Substitutions in a nanobody designed against CheW

The target is the chemotaxis protein CheW from Salinarchaeum.

Target sequence: MGDPGGAGASGIDVLPLHVGEGTYAVKLDRVATVLRTGVLDDVEHGTVIDLAEHTIEIAAAATLLGERSTEESAVVVFHGKGTNGHVPGWLVTDVGDPTAIEEVKPTVGSIRHVRGKVLLDDESVVLVDPIRIHRQ

Starting nanobody, numbered sequentially along the chain: QVQLQESGGGLVQAGGSLRLSCAASGSISTFDQATWYRQAPGKQREWVATMFSLGSKLYASSVEGRFTLSRDNAKNTVYLQMNSLKPEDTAVYYCNLKQGGSSYWGQGTQVTVSS

Structure prediction before any mutation:
């Protein structure tokens, strides 16, 4: 059973992640919540916080993705569990508007934890698997 | 299995307001995400707003400040309050609920904003 919207309505939704000067994407359905850093004060790479019934391990996405660090404005919390059974939370520079994508283009070769590329506002960006990346 | 029914659409003049409802056949207190999308004829589906399970909300920049998500768990209903409507908001609005790896869609409700 497909989506209800007819021709051109099918696809995945992605959340753009701004990480330093880079832009990445994750599947929106992998996101449990998005928090502004002002709400969480003093979180940084390696911080562990409790939220509701979950223990969240914070990681700087710039560190995990090899980008230059910038002032982060949001934490993206994902569904799933990292190595310690904690829920992954990524500090990112910012998030963009969720966007419906009709096609994920495969990458050439085997790139670990990359799901492919998607087109966001005429920019090709990498779609990543945040759980796999966080577990490294 | 969850069934969703959207309602509250209609014809309204620019500057007016509408409240869309997405009624679910089961409890929505355990959903992972509740999302409104819209689609105008001949255009791709556009994401409008998402409410996450832990309570945060994201809005498309085109509607932020004008649209508000809420929910009523006793009525198993998610709402989209749409204020200051513009002709470009004209579309069929769809509710999507994600729960436990499953995705459920309603059939949509038409919103038409005349200038």
């Amino acid at each position: 059973m497909g989506d209800p919207g007819g021709a051109g309505a099918s696809g995945i939704d992605v959340l753009p992640l701004h990480v330093g000067e880079g832009t990445y994407a994750v599947k929106l359905d992998r996101v449990a919540t998005v928090l502004r850093t002002g709400v969480l004060d003093d979180v940084e790479h390696g911080t562990v916080i409790d939220l509701a019934e979950h223990t969240i391990e914070i990681a700087a996405a710039a560190t995990l993705l090899g980008e230059r660090s910038t002032e982060e404005s949001a934490v993206v919390v994902f569904h799933g569990k990292g190595t310690n059974g904690h829920v992954p939370g990524w500090l990112v520079t910012d998030v963009g508007d969720p966007t419906a994508i009709e096609e994920v283009k495969p990458t050439v070769g085997s790139i670990r934890h990359v799901r492919g590329k998607v087109l966001l506002d005429d920019e090709s960006v990498v779609l990543v698997d945040p759980i796999r990346i966080h577990r490294q | 299995q969850v069934q969703l029914q959207e309602s509250g659409g209609g014809l309204v003049q620019a500057g007016g307001s509408l409240r869309l409802s997405c009624a679910a056949s089961g409890s929505i207190s355990t959903f992972d995400q509740a999302t409104w999308y819209r689609q105008a004829p001949g255009k791709q589906r556009e994401w409008v707003a998402t409410m996450f399970s832990l309570g945060s909300k994201l809005y498309a920049s085109s509607v932020e400040g004008r649209f508000t998500l809420s929910r009523d768990n006793a009525k198993n209903t998610v709402y989209l309050q749409m204020n200051s409507l513009k002709p470009e908001d004209t579309a069929v609005y769809y509710c999507n609920l994600k729960q436990g790896g499953s995705s459920y869609w309603g059939q949509g409700t038409q919103v038409t904003v005349s200038s």

Every structure and outcome here reflects what a prediction model makes of the interface, and none is a laboratory measurement.

Round 1 makes two substitutions in the nanobody, D32Q in CDR1 and S56N in CDR2, and the variant is predicted to bind more weakly. In the starting design, D32 rests against target H79, while S56 hydrogen bonds to T33 and the backbone of V34 on a target strand. Both new side chains are longer, but the variant cannot be placed reliably on CheW, so neither can be singled out. The starting design remains the baseline.

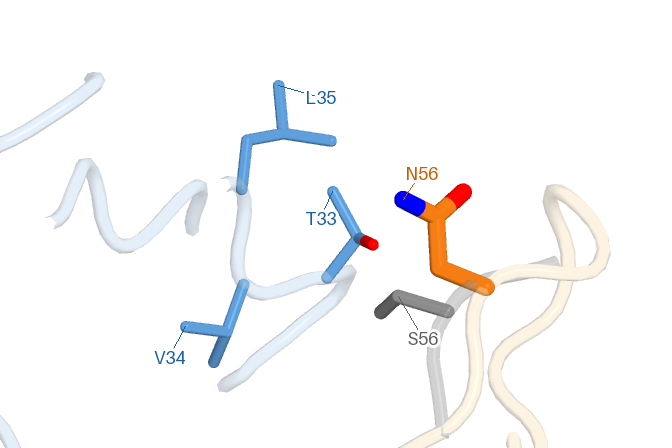
S56N beside target T33, V34 and L35, with the old side chain in gray, the new one in orange and target residues in blue. In every panel, a dashed line is a polar contact in that particular model; only those that persist from model to model count as bonds in the text.

Round 2 combines S56G with K98R in CDR3, giving a design predicted to bind more tightly. Glycine gives up the serine's side-chain hydrogen bonds and bonds to target T33 through its own backbone. Arginine keeps the lysine's contact with D29, in a target helix, and adds a salt bridge to it. A guanidinium group pairs well with a carboxylate, and glycine may let CDR2 settle against the strand, so either could contribute. Both enter the baseline.

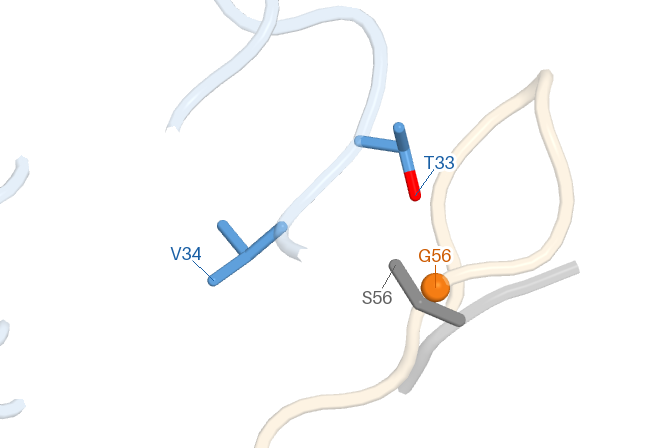
S56G with target T33 and V34.

Round 3 introduces F52A and L58V, both in CDR2. The nanobody is predicted to bind far more weakly. In the baseline, the F52 ring lies across target L28 and the stretch from V31 to V34, and L58 meets target V34 and P98. No dependable binding geometry emerges for the variant. Shrinking both side chains probably removes much of this nonpolar packing, and the pair is discarded.

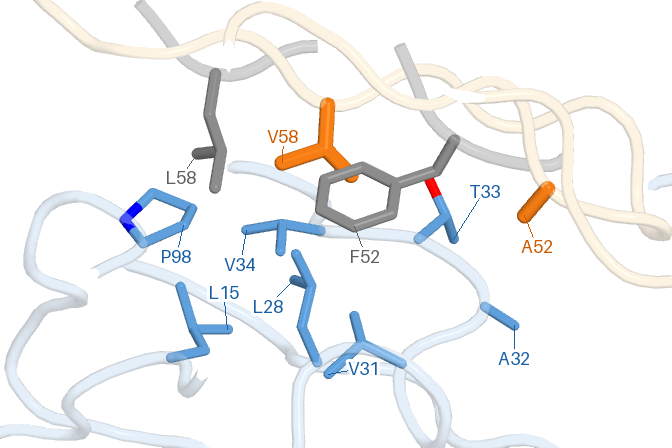
F52A and L58V with target L15, L28, V31 to V34 and P98.

With Q33Y in CDR1 and F52N, the round 4 design is predicted to bind much more weakly. The nanobody's Q33 ordinarily hydrogen bonds to the backbone of target L28 and V31. Tyrosine is unlikely to reproduce that amide's geometry, and asparagine lacks the broad hydrophobic face of phenylalanine. These are inferences from the old contacts, since the new complex is uncertain. The baseline stands.

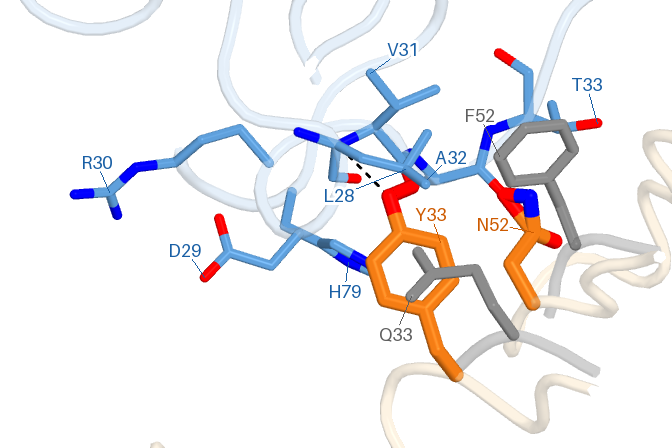
Q33Y and F52N with target L28 to T33 and H79.

Round 5 tests L58D alone, and the result is predicted to bind far more weakly. Leucine sits against the nonpolar side chains of target V34 and P98. An aspartate there would probably have to shed water without a good polar partner in return, and the variant finds no convincing position on the target. This single substitution shows that position 58 matters to the prediction in its own right. Leucine stays.

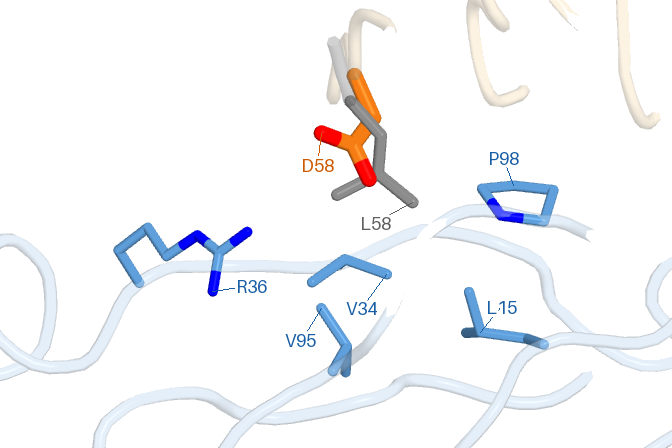
L58D with target L15, V34, R36, V95 and P98.

Round 6 pairs D32W with L58P, which yields a nanobody predicted to bind much more weakly. D32 only grazes target H79 in the baseline, whereas L58 packs against V34 and P98. Proline shortens that reach and may distort the backbone, while tryptophan adds considerable bulk. With no trustworthy model of the complex, their effects cannot be separated, and neither is kept.

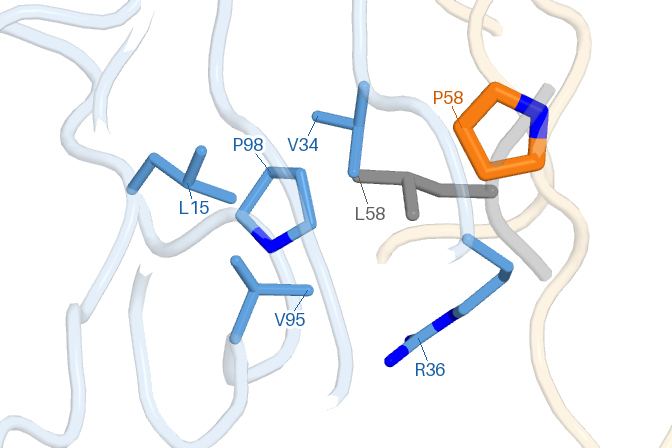
L58P with target L15, V34, R36, V95 and P98.

In round 7, S53G in CDR2 produces a design predicted to bind more tightly. The serine makes only marginal contact with target A32 and H79, and the glycine has no consistent partner, so direct contacts do not explain the gain. Glycine may allow a more comfortable loop conformation beside F52. S53G joins the baseline.

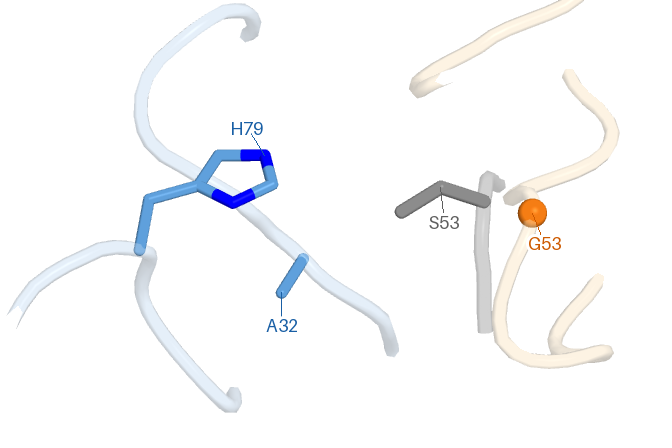
S53G with target A32 and H79.

Round 8 brings Q33M together with K57A in CDR2, and this variant is predicted to bind more weakly. Methionine still touches target L28 but cannot replace the glutamine's hydrogen bonds to the backbone of L28 and V31. Position 57 has no regular target contact before or after. Elsewhere, the nanobody's L54 loses contact with target T33, the backbone hydrogen bond to T33 shifts from G56 to G55, and R98 regains a salt bridge to D29 that the current baseline lacks. Losing the glutamine's bonds is a plausible cause, although K57A could act indirectly. Both substitutions are dropped.

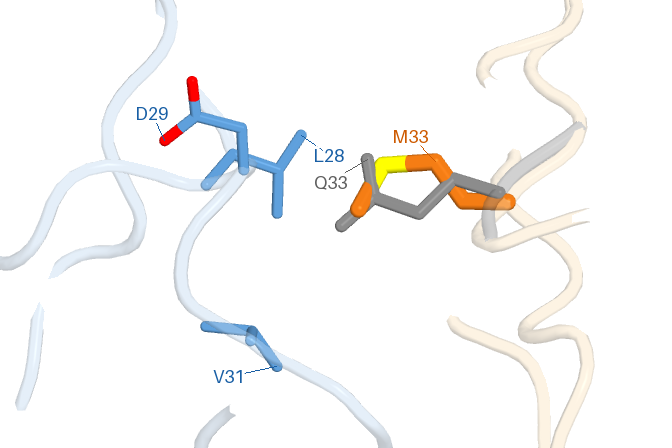
Q33M with target L28, D29 and V31.

Round 9 makes Q99R in CDR3, and the nanobody is predicted to bind about as tightly as before. Neither side chain engages CheW consistently, so the added positive charge appears to find no partner. The baseline retains Q99.

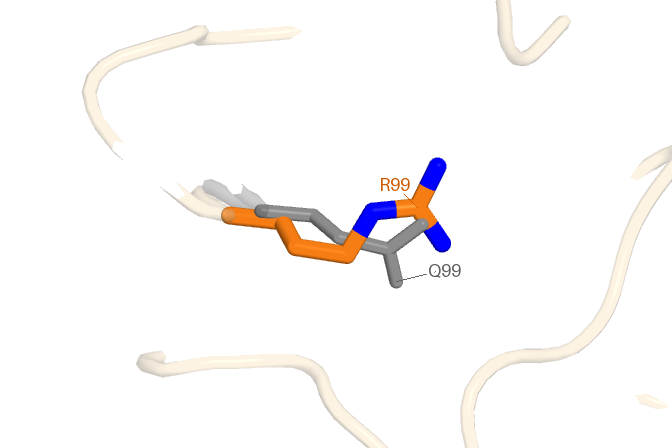
Q99R, with no target residue close enough to be drawn.

G53E and G56Q make up round 10, whose design is predicted to bind far more weakly. In the baseline, G53 has no stable target contact and G56 bonds to target T33 through its backbone. The variant has no well-defined placement. Long side chains in place of two glycines may crowd CDR2 or restrict its shape, and both glycines are retained.

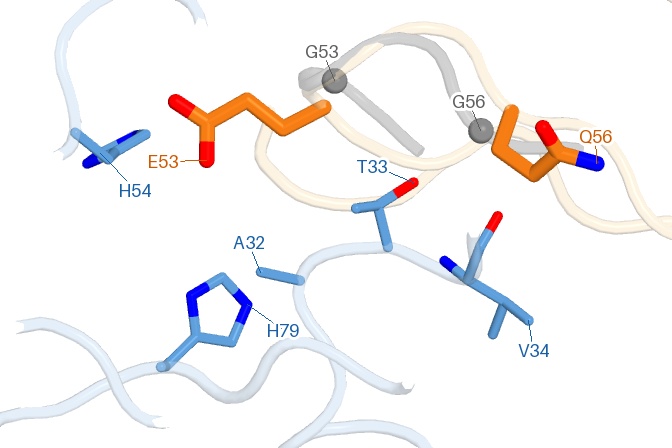
G53E and G56Q with target A32, T33, V34, H54 and H79.

Round 11 tries G55S in CDR2 with R98Y. Together they give a variant predicted to bind much more weakly. Position 55, previously just brushing target T33, now forms a backbone hydrogen bond to it, while G56 loses its own. Tyrosine still lies against target D29 but offers that acidic residue no positive charge. Either the lost charge or the rearranged loop could be responsible, and the baseline is unchanged.

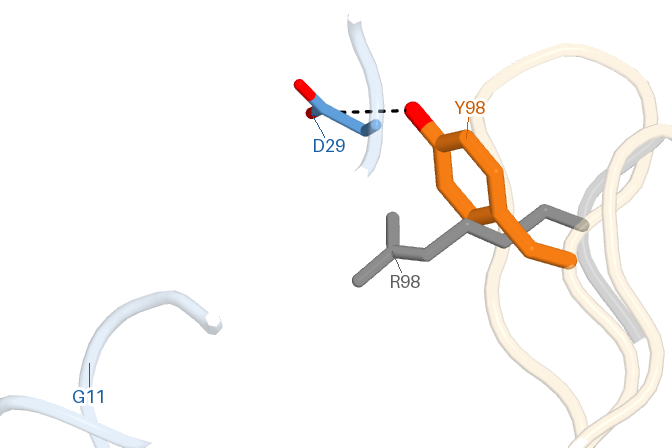
R98Y with target G11 and D29.

Round 12 places T50N and G55I in CDR2, and the design is predicted to bind far more weakly. The original residues make only glancing contacts, T50 with target L28 and G55 with target T33, and the new complex is too uncertain to read. Those contacts alone do not account for so large a loss, though a branched isoleucine may fit poorly in a glycine-rich loop. Neither substitution is carried forward.

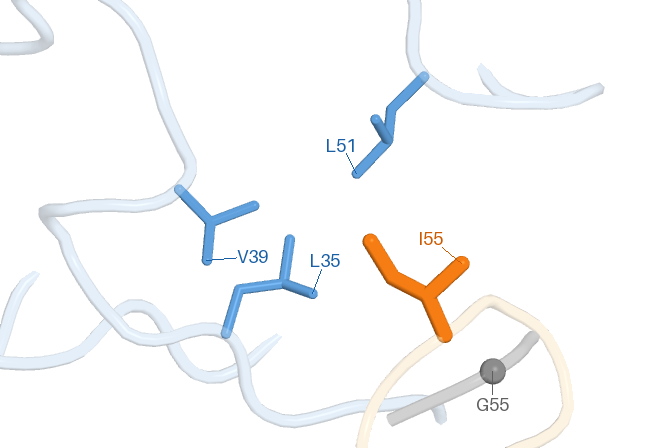
G55I with target L35, V39 and L51.

After F52I and L58Q in round 13, the nanobody is predicted to bind much more weakly. Baseline F52 spans target L28 and V31 to V34, with L58 also leaning on V34. Isoleucine is hydrophobic but lacks the flat ring, and glutamine brings a polar amide to a nonpolar contact. Either mismatch might explain why no reliable arrangement is found. F52 and L58 remain.

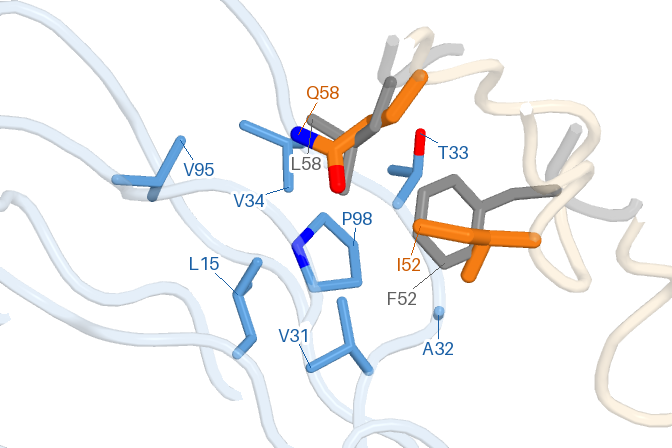
F52I and L58Q with target L15, V31 to V34, V95 and P98.

Round 14 applies G56S and R98N, giving a design predicted to bind far more weakly. Serine recovers its original hydrogen bonds to target T33 and the V34 backbone, but the short, neutral asparagine scarcely reaches D29. The nanobody's Q33 shifts its packing from target L28 to D29, and framework residue S61 loses its backbone hydrogen bond to target D97. Restored hydrogen bonds evidently do not guarantee a better prediction. The result fits a preference for a long, positive side chain at 98, without isolating it, and the baseline holds.

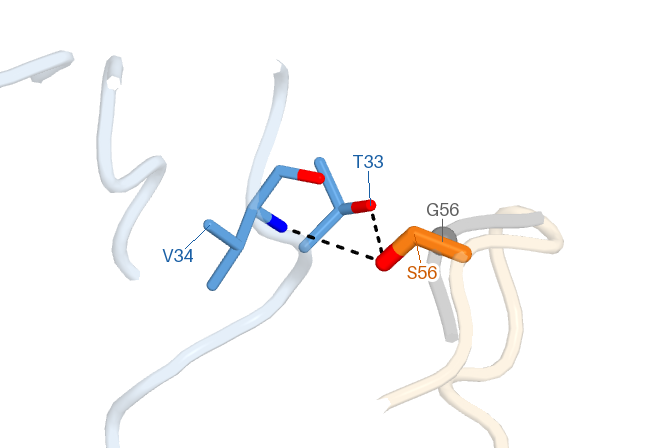
G56S with target T33 and V34.

Round 15 combines T30S in CDR1 with G101D in CDR3, and the variant is predicted to bind more tightly. Neither position has a persistent target contact before or after, so the contacts leave this gain unexplained. Both substitutions are adopted.

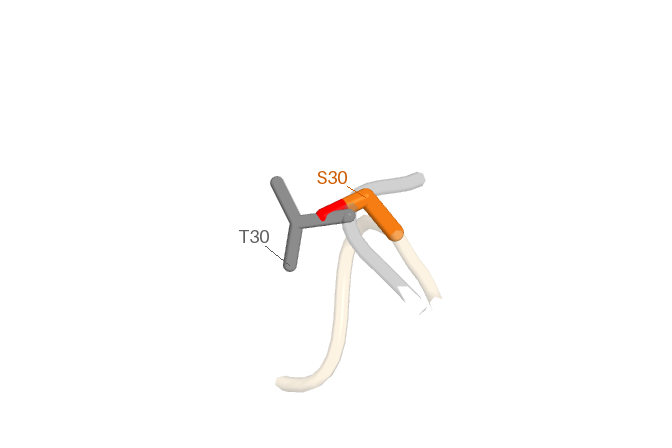
T30S, with no target residue near enough to be shown.

The best design overall carries T30S, S53G, S56G, K98R and G101D. It is predicted to bind far more tightly than the starting nanobody, with moderate confidence in the modelled interface.

Final sequence: QVQLQESGGGLVQAGGSLRLSCAASGSISSFDQATWYRQAPGKQREWVATMFGLGGKLYASSVEGRFTLSRDNAKNTVYLQMNSLKPEDTAVYYCNLRQGDSSYWGQGTQVTVSS

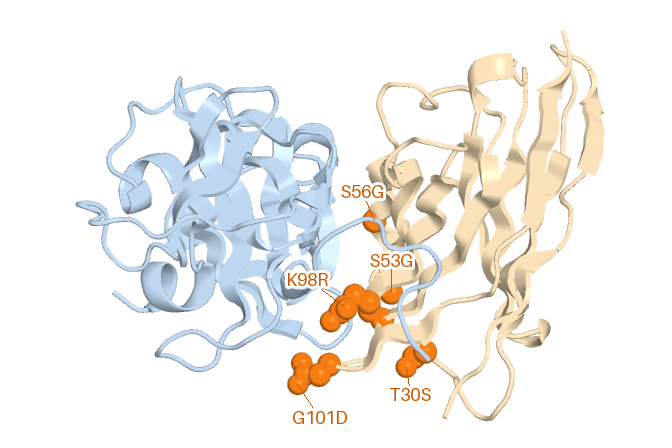
The whole final complex, with the target in pale blue, the nanobody in pale orange and side chains that differ from the start as orange spheres.

Against CheW, the predictions favor a binder that covers target L28 to V34 with both nonpolar packing and hydrogen bonds. That suggests an aromatic ring at nanobody position 52, leucine at 58 against target V34, glutamine at 33 to bond to the target backbone, and arginine at 98 beside target D29. Of these, only position 58 is tested alone, and the salt bridge from 98 is not present in every model. CDR2 fares best with glycines at 53, 55 and 56, around an L54 that packs against target A32, T33 and H54.

The framework supplies a further part of the modelled interface, which no substitution probes. Its Y37 hydrogen bonds to target D13, R45 pairs with target D3, W47 and S61 meet the target loop at D97 and P98, and Y94 and W105 rest on target P4. The predictions favor avoiding a negative charge at 58 and, on the evidence of paired substitutions, smaller or polar residues at 52 and 58, loss of the amide at 33, neutral residues at 98 and bulky replacements for the CDR2 glycines.